Designing a small binder for a TACK-group aspartyl protease

A tyrosine on one strand of this TACK-group aspartyl protease lies where two helices of a 64-residue binder meet the target. Every structure and binding outcome here comes from computation, not measurement.

Target sequence: MALRVRLRIRGSETSITTSALVNSGFEAEEPQLVIPIKLAEALSLTNLQASIEDLSVAGGGRVSGYRIEERISVELIMEDRKPVKAEAVATILPGEGEVIISDNLASNLGIVILDPHKGLWCLRDELNRRERTTVQSEKWI

Starting binder: SLEELLEEFLDELAAAKSDAEKNEIWSEFVHKAAPLTNGERIKLFVKAQDEAQERGLGPSSMVR

A model of the two together, with the target as the first chain:
Amino acid sequence: MALRVRLRIRGSETSITTSALVNSGFEAEEPQLVIPIKLAEALSLTNLQASIEDLSVAGGGRVSGYRIEERISVELIMEDRKPVKAEAVATILPGEGEVIISDNLASNLGIVILDPHKGLWCLRDELNRRERTTVQSEKWI
Amino acid sequence: SLEELLEEFLDELAAAKSDAEKNEIWSEFVHKAAPLTNGERIKLFVKAQDEAQERGLGPSSMVR
Repeated sequence: MALRVRLRIRGSETSITTSALVNSGFEAEEPQLVIPIKLAEALSLTNLQASIEDLSVAGGGRVSGYRIEERISVELIMEDRKPVKAEAVATILPGEGEVIISDNLASNLGIVILDPHKGLWCLRDELNRRERTTVQSEKWI
Repeated sequence: SLEELLEEFLDELAAAKSDAEKNEIWSEFVHKAAPLTNGERIKLFVKAQDEAQERGLGPSSMVR
């Protein structure tokens, strides 16, 4: 079971809310997210400075994308409380179809995985009080 | 030329036999596009993804 949350991503002139994969095994020393190319276009990220980045991912191998120099704002969206905000490195990853967040970003958003098989999670300040469920994946193809 | 780069990429992608091969082909394409500006790269990659999708070749599971 994959765990996905609802994430609002701020682009140059607009924001888009979509699913974001949490438990992919994407490890990073920074709060970081992978952005599919179609979402990058919809967010109008074409005017931002970027450089090539090679990512190390679970399962091994090279995955290459374009790291945007300026950090962007993201928000974890929940219907029953105020969003949790964070700043993150955005990497445009051609060929990838969904938003994926690093373990560091998930930690900064306060996400605690309760049951990966059932897709259960909560916020750190909700331990033993509240369970939330995964959302349906949204692909940018 | 960009058209030649795109045609080579699509041919390689169509011949790939695993997600790992597809990921490496995409990664090489990213590196070959290094001389382009960010805007040019995004336009190229959007076109590449559209063409790949039309041929039933994407998307791949690159990070997981």

That tyrosine is the target's Y66. The binder's second and third helices flank it, and a tail loop runs past the target's G95 and E96. Each candidate changes the parent, meaning the best design so far, and is compared with it.

Briefly, what does A33T do to predicted binding? Essentially nothing. Alanine and threonine alike only graze the target's Y66 from the second helix, so the added hydroxyl appears to offer little. The parent stays.

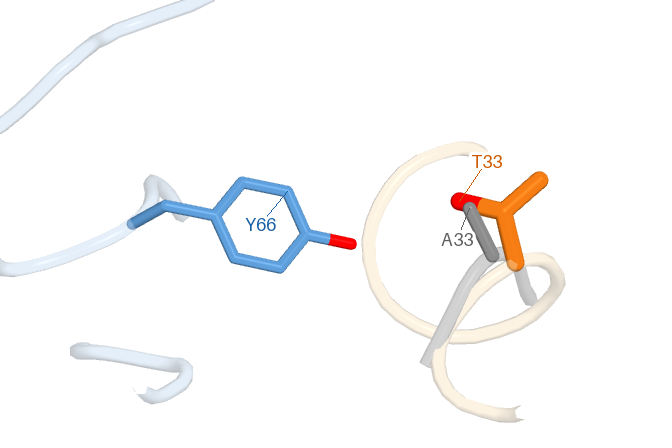
A33T beside the target's Y66, with the old side chain gray, the new one orange and target residues blue. Dashes in these pictures mark polar contacts in a single prediction; a bond that most other predictions lack is treated as absent in the text.

Does R41M/D50Q/R64L hurt or help modelled binding? It hurts greatly. M41 still rests against the target's Y66, but Q50 gives up the third helix's salt bridge to target K38, and L64 loses the tail's bridges to target E96 and E98. Lost charge pairing is a plausible cause, though no change is tested alone.

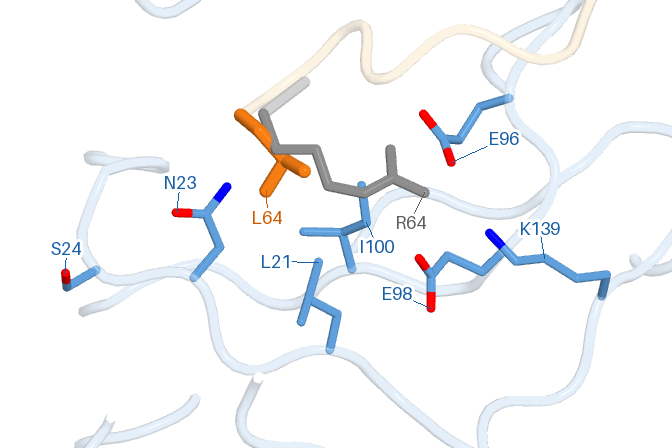
R64L with the target's L21, N23, S24, E96, E98, I100 and K139.

Is W26S/V46K positive, negative or null for predicted affinity? Strongly negative. In the second helix, serine cannot cover the target's P94 and G95 as tryptophan does. In the third, K46 gains a salt bridge to target E41 but leaves target I37. The new charge pair seemingly cannot repay the lost nonpolar contact.

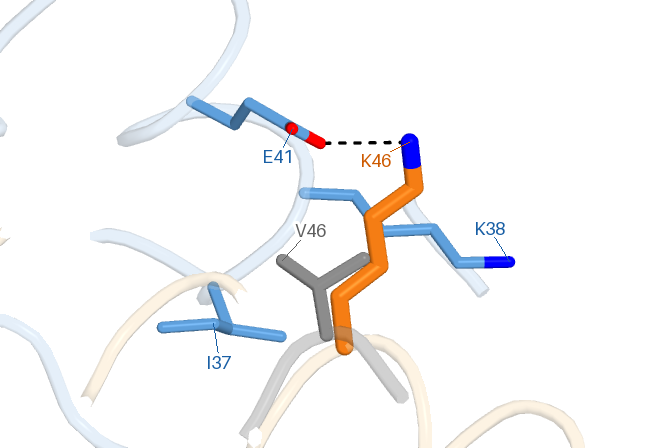
V46K with the target's I37, K38 and E41.

Would I regret ordering S27G/V30M/F45Q? Probably, since predicted binding gets worse. G27 loses serine's hydrogen bonds to the target backbone at R62 and S64. M30 keeps valine's neighbors but drops its backbone hydrogen bond to target Y66. Q45 bonds to that tyrosine, yet puts a polar amide against target I37 and P94, which may suit phenylalanine better.

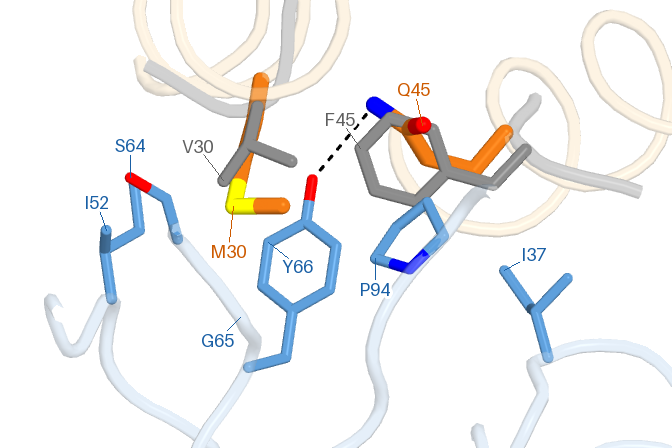
V30M/F45Q with the target's I37, I52, S64, G65, Y66 and P94.

Is E28K/A33T expected to bind less or more avidly than the parent? About equally. Reversing the charge at position 28 removes a salt bridge to the target's R62, while T33 now hydrogen bonds to target Y66. The effects may cancel, or both may be small. The parent stays.

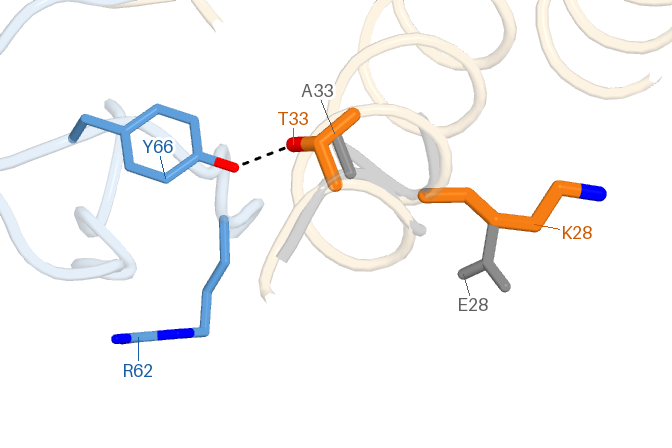
E28K/A33T with the target's R62 and Y66.

Any predicted binding penalty from A33W/R41A/M62F? Yes, a penalty. W33 hardly reaches the target's Y66 despite its size, and A41 gives up arginine's close contact with that ring. In the tail, F62 reaches more nonpolar target residues, including F26, V34 and I100, but broader contact does not rescue the combination.

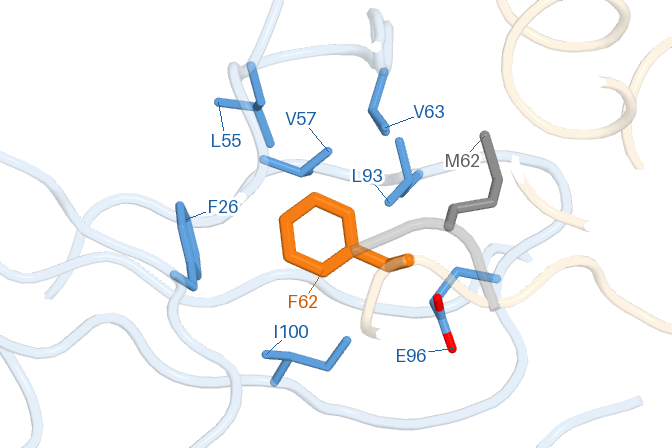
M62F with the target's F26, L55, V57, V63, L93, E96 and I100.

In short, how does V30L/S60V affect modelled binding? It impairs it. L30 loses valine's contact with the target's I52 and its backbone hydrogen bond to target Y66. V60 keeps the tail's backbone bond to target G95, so suspicion falls more on position 30, without proof.

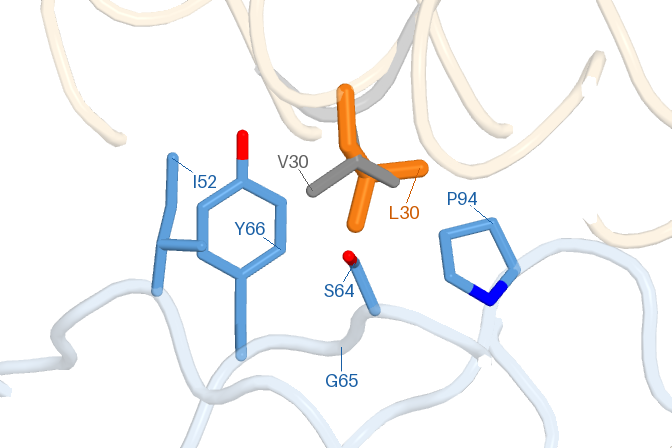
V30L with the target's I52, S64, G65, Y66 and P94.

Does E54A help or hurt predicted binding? Neither. This third-helix position makes no lasting contact with the target as glutamate or alanine, so its charge seems to matter little. The change is not kept.

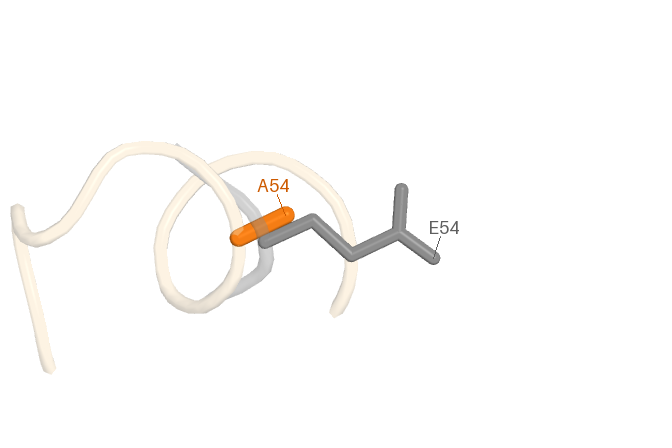
E54A, with no target residue close enough to be drawn.

How does I42L/Q49N rate for computed affinity? Null, most likely. L42 stays against the target's T46 but leaves target I37. The shorter N49 still meets I37 but loses the hydrogen bond to the target backbone at W140. These similar side chains seem tolerated, and the parent stays.

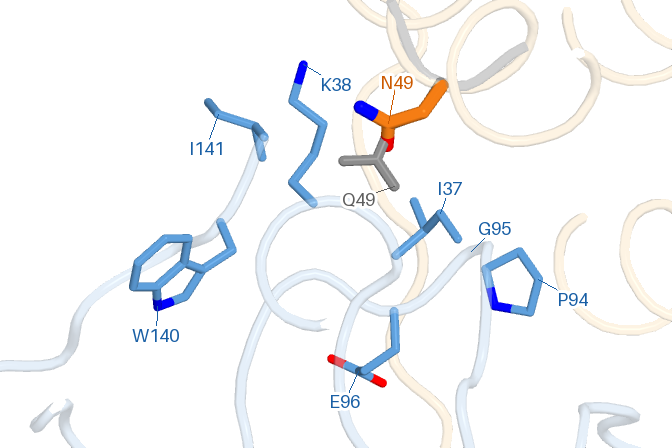
Q49N with the target's I37, K38, P94, G95, E96, W140 and I141.

Is E28A/A33T/V63A an order I'd regret? Not really, as predicted binding is about unchanged. The salt bridge from position 28 to the target's R62 goes again, suggesting it is dispensable, and T33 only brushes target Y66. A63 withdraws from target F26 and I100, while the binder's M62 picks up F26, perhaps compensating. Nothing is carried forward.

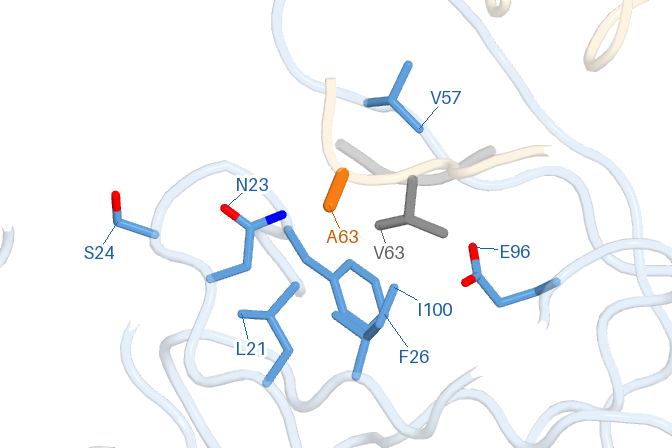
V63A with the target's L21, N23, S24, F26, V57, E96 and I100.

Should G58Q/S60E bind less or more avidly than the parent? More avidly, the model predicts. In the tail, Q58 hydrogen bonds to the target backbone at G95, where glycine made no contact, while E60 gives up serine's backbone bond to the same residue. The binder's Q49 also bonds to G95 now, and its R41 to target Y66. This rearranged network may explain the gain. The candidate becomes the parent.

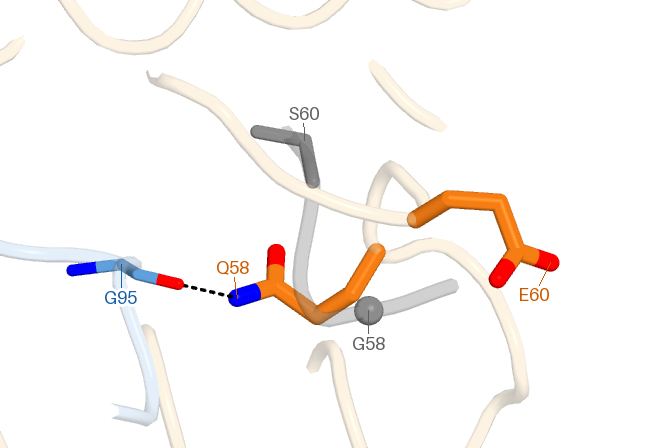
G58Q/S60E near the target's G95, with the old binder laid onto the new pose.

Is there a modelled binding penalty from L2P/A33T/I42M? None; it is a bonus. Positions 2 and 33 make no lasting target contact before or after. M42 keeps the target's T46 and trades I37 and E41 for Y66 and I92, so its flexible chain may fit this nonpolar patch better. That is an inference, since all three changes come together, and all pass into the new parent.

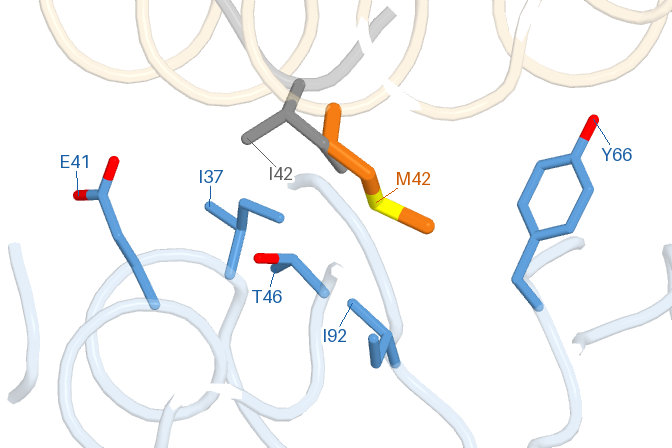
I42M with the target's I37, E41, T46, Y66 and I92.

Briefly, what about P59A and predicted binding? It improves it. Neither side chain holds on to the target in this parent or candidate, but the binder's Q49 and Q58 both gain contact with target I141. Removing proline's rigid ring may let the tail settle differently. This candidate becomes the parent.

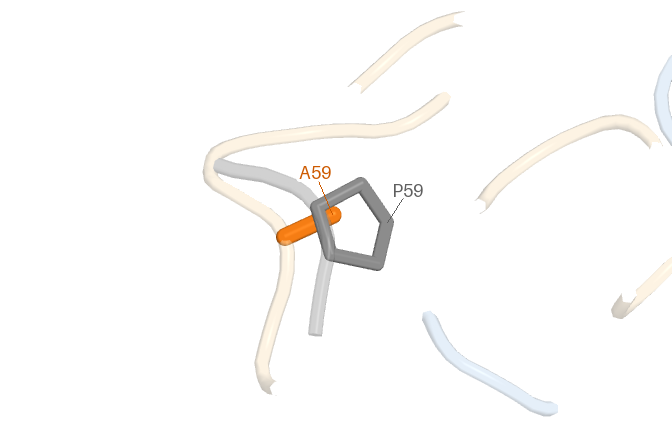
P59A, with no target residue close enough to be drawn.

Is N23M/N38T/Q49M expected to hurt or help binding? To hurt it. M23 adds a contact with the target's V63, but T38 loses asparagine's hydrogen bond to the target backbone at T46. M49 keeps target I37 and gains G95 while leaving K38 and I141. Losing these third-helix contacts may outweigh the additions.

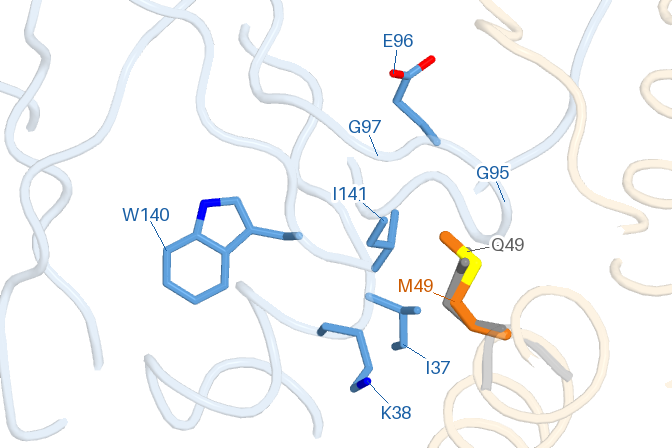
Q49M with the target's I37, K38, G95, E96, G97, W140 and I141.

Would you rate V30I positive, negative or null for predicted affinity? Negative, most likely. Isoleucine meets the same target residues as valine, namely I52, S64, Y66 and P94, yet the binder's neighboring H31 loses its hydrogen bond to target S64. The extra carbon may crowd a snug site, which would also fit the poorer candidates carrying methionine or leucine here.

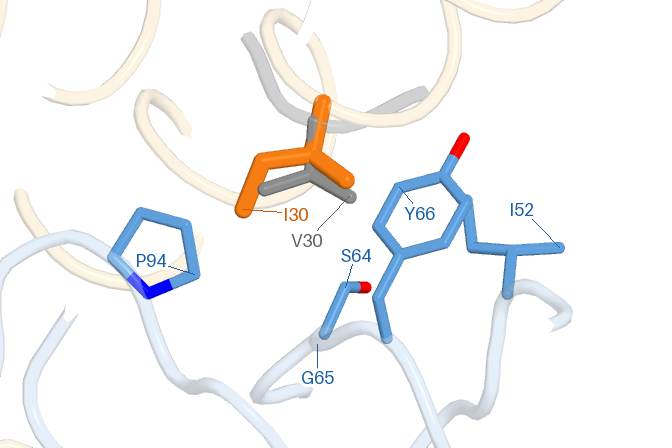
V30I with the target's I52, S64, G65, Y66 and P94.

Binding-wise, would I regret N38D/F45I/M62F? Probably, because predicted binding gets much worse. D38 lacks asparagine's amide donor and loses the bond to the target backbone at T46. I45 keeps phenylalanine's neighbors with a smaller surface, and F62 this time gains no new partners and no longer lies against target G95 and E96. The blame cannot be divided among them.

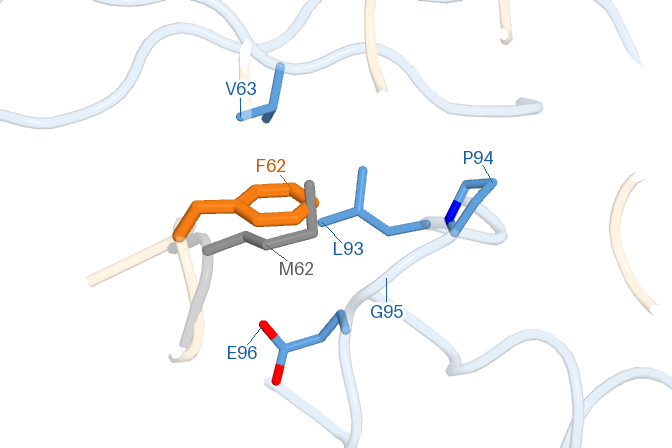
M62F with the target's V63, L93, P94, G95 and E96.

The best design overall is therefore the parent carrying L2P/A33T/I42M/G58Q/P59A/S60E. It is predicted to bind far better than the start, with a confidently modelled interface.

Final binder: SPEELLEEFLDELAAAKSDAEKNEIWSEFVHKTAPLTNGERMKLFVKAQDEAQERGLQAESMVR

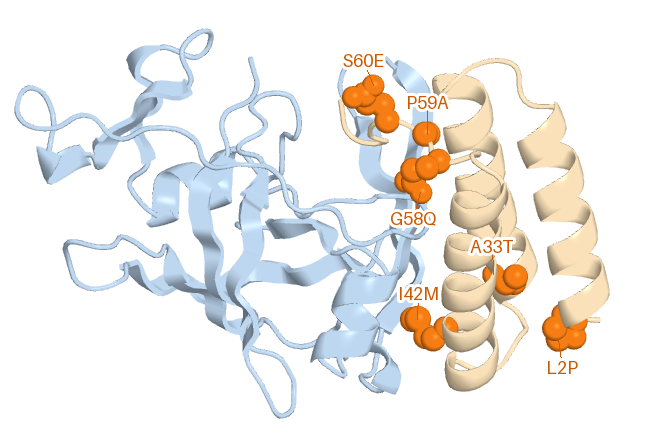
The whole final complex, with the target pale blue, the binder pale orange and side chains that differ from the start as orange spheres.

What does this target want from a binder? The predictions favor close nonpolar cover over the target's I37, I52, Y66 and P94. On the binder, that means a compact valine at 30, aromatic rings at 26 and 45, valine at 46 and probably methionine at 42. Around them, the favored design keeps the binder's S27, H31, N38 and R41 as hydrogen bond partners, and D50 opposite the target's K38. It also uses glutamines at 49 and 58 against target I141, alanine rather than proline at 59, and methionine at 62 along target L93, G95 and E96.

The clearest thing to avoid is a larger side chain at binder position 30. Candidates that shrink W26, replace N38, R41 or F45, put phenylalanine at 62, or remove the charges at 50 and 64 also fare worse in the predictions, though only as combinations. Binder positions 28 and 54 appear permissive, as does a small side chain at 33.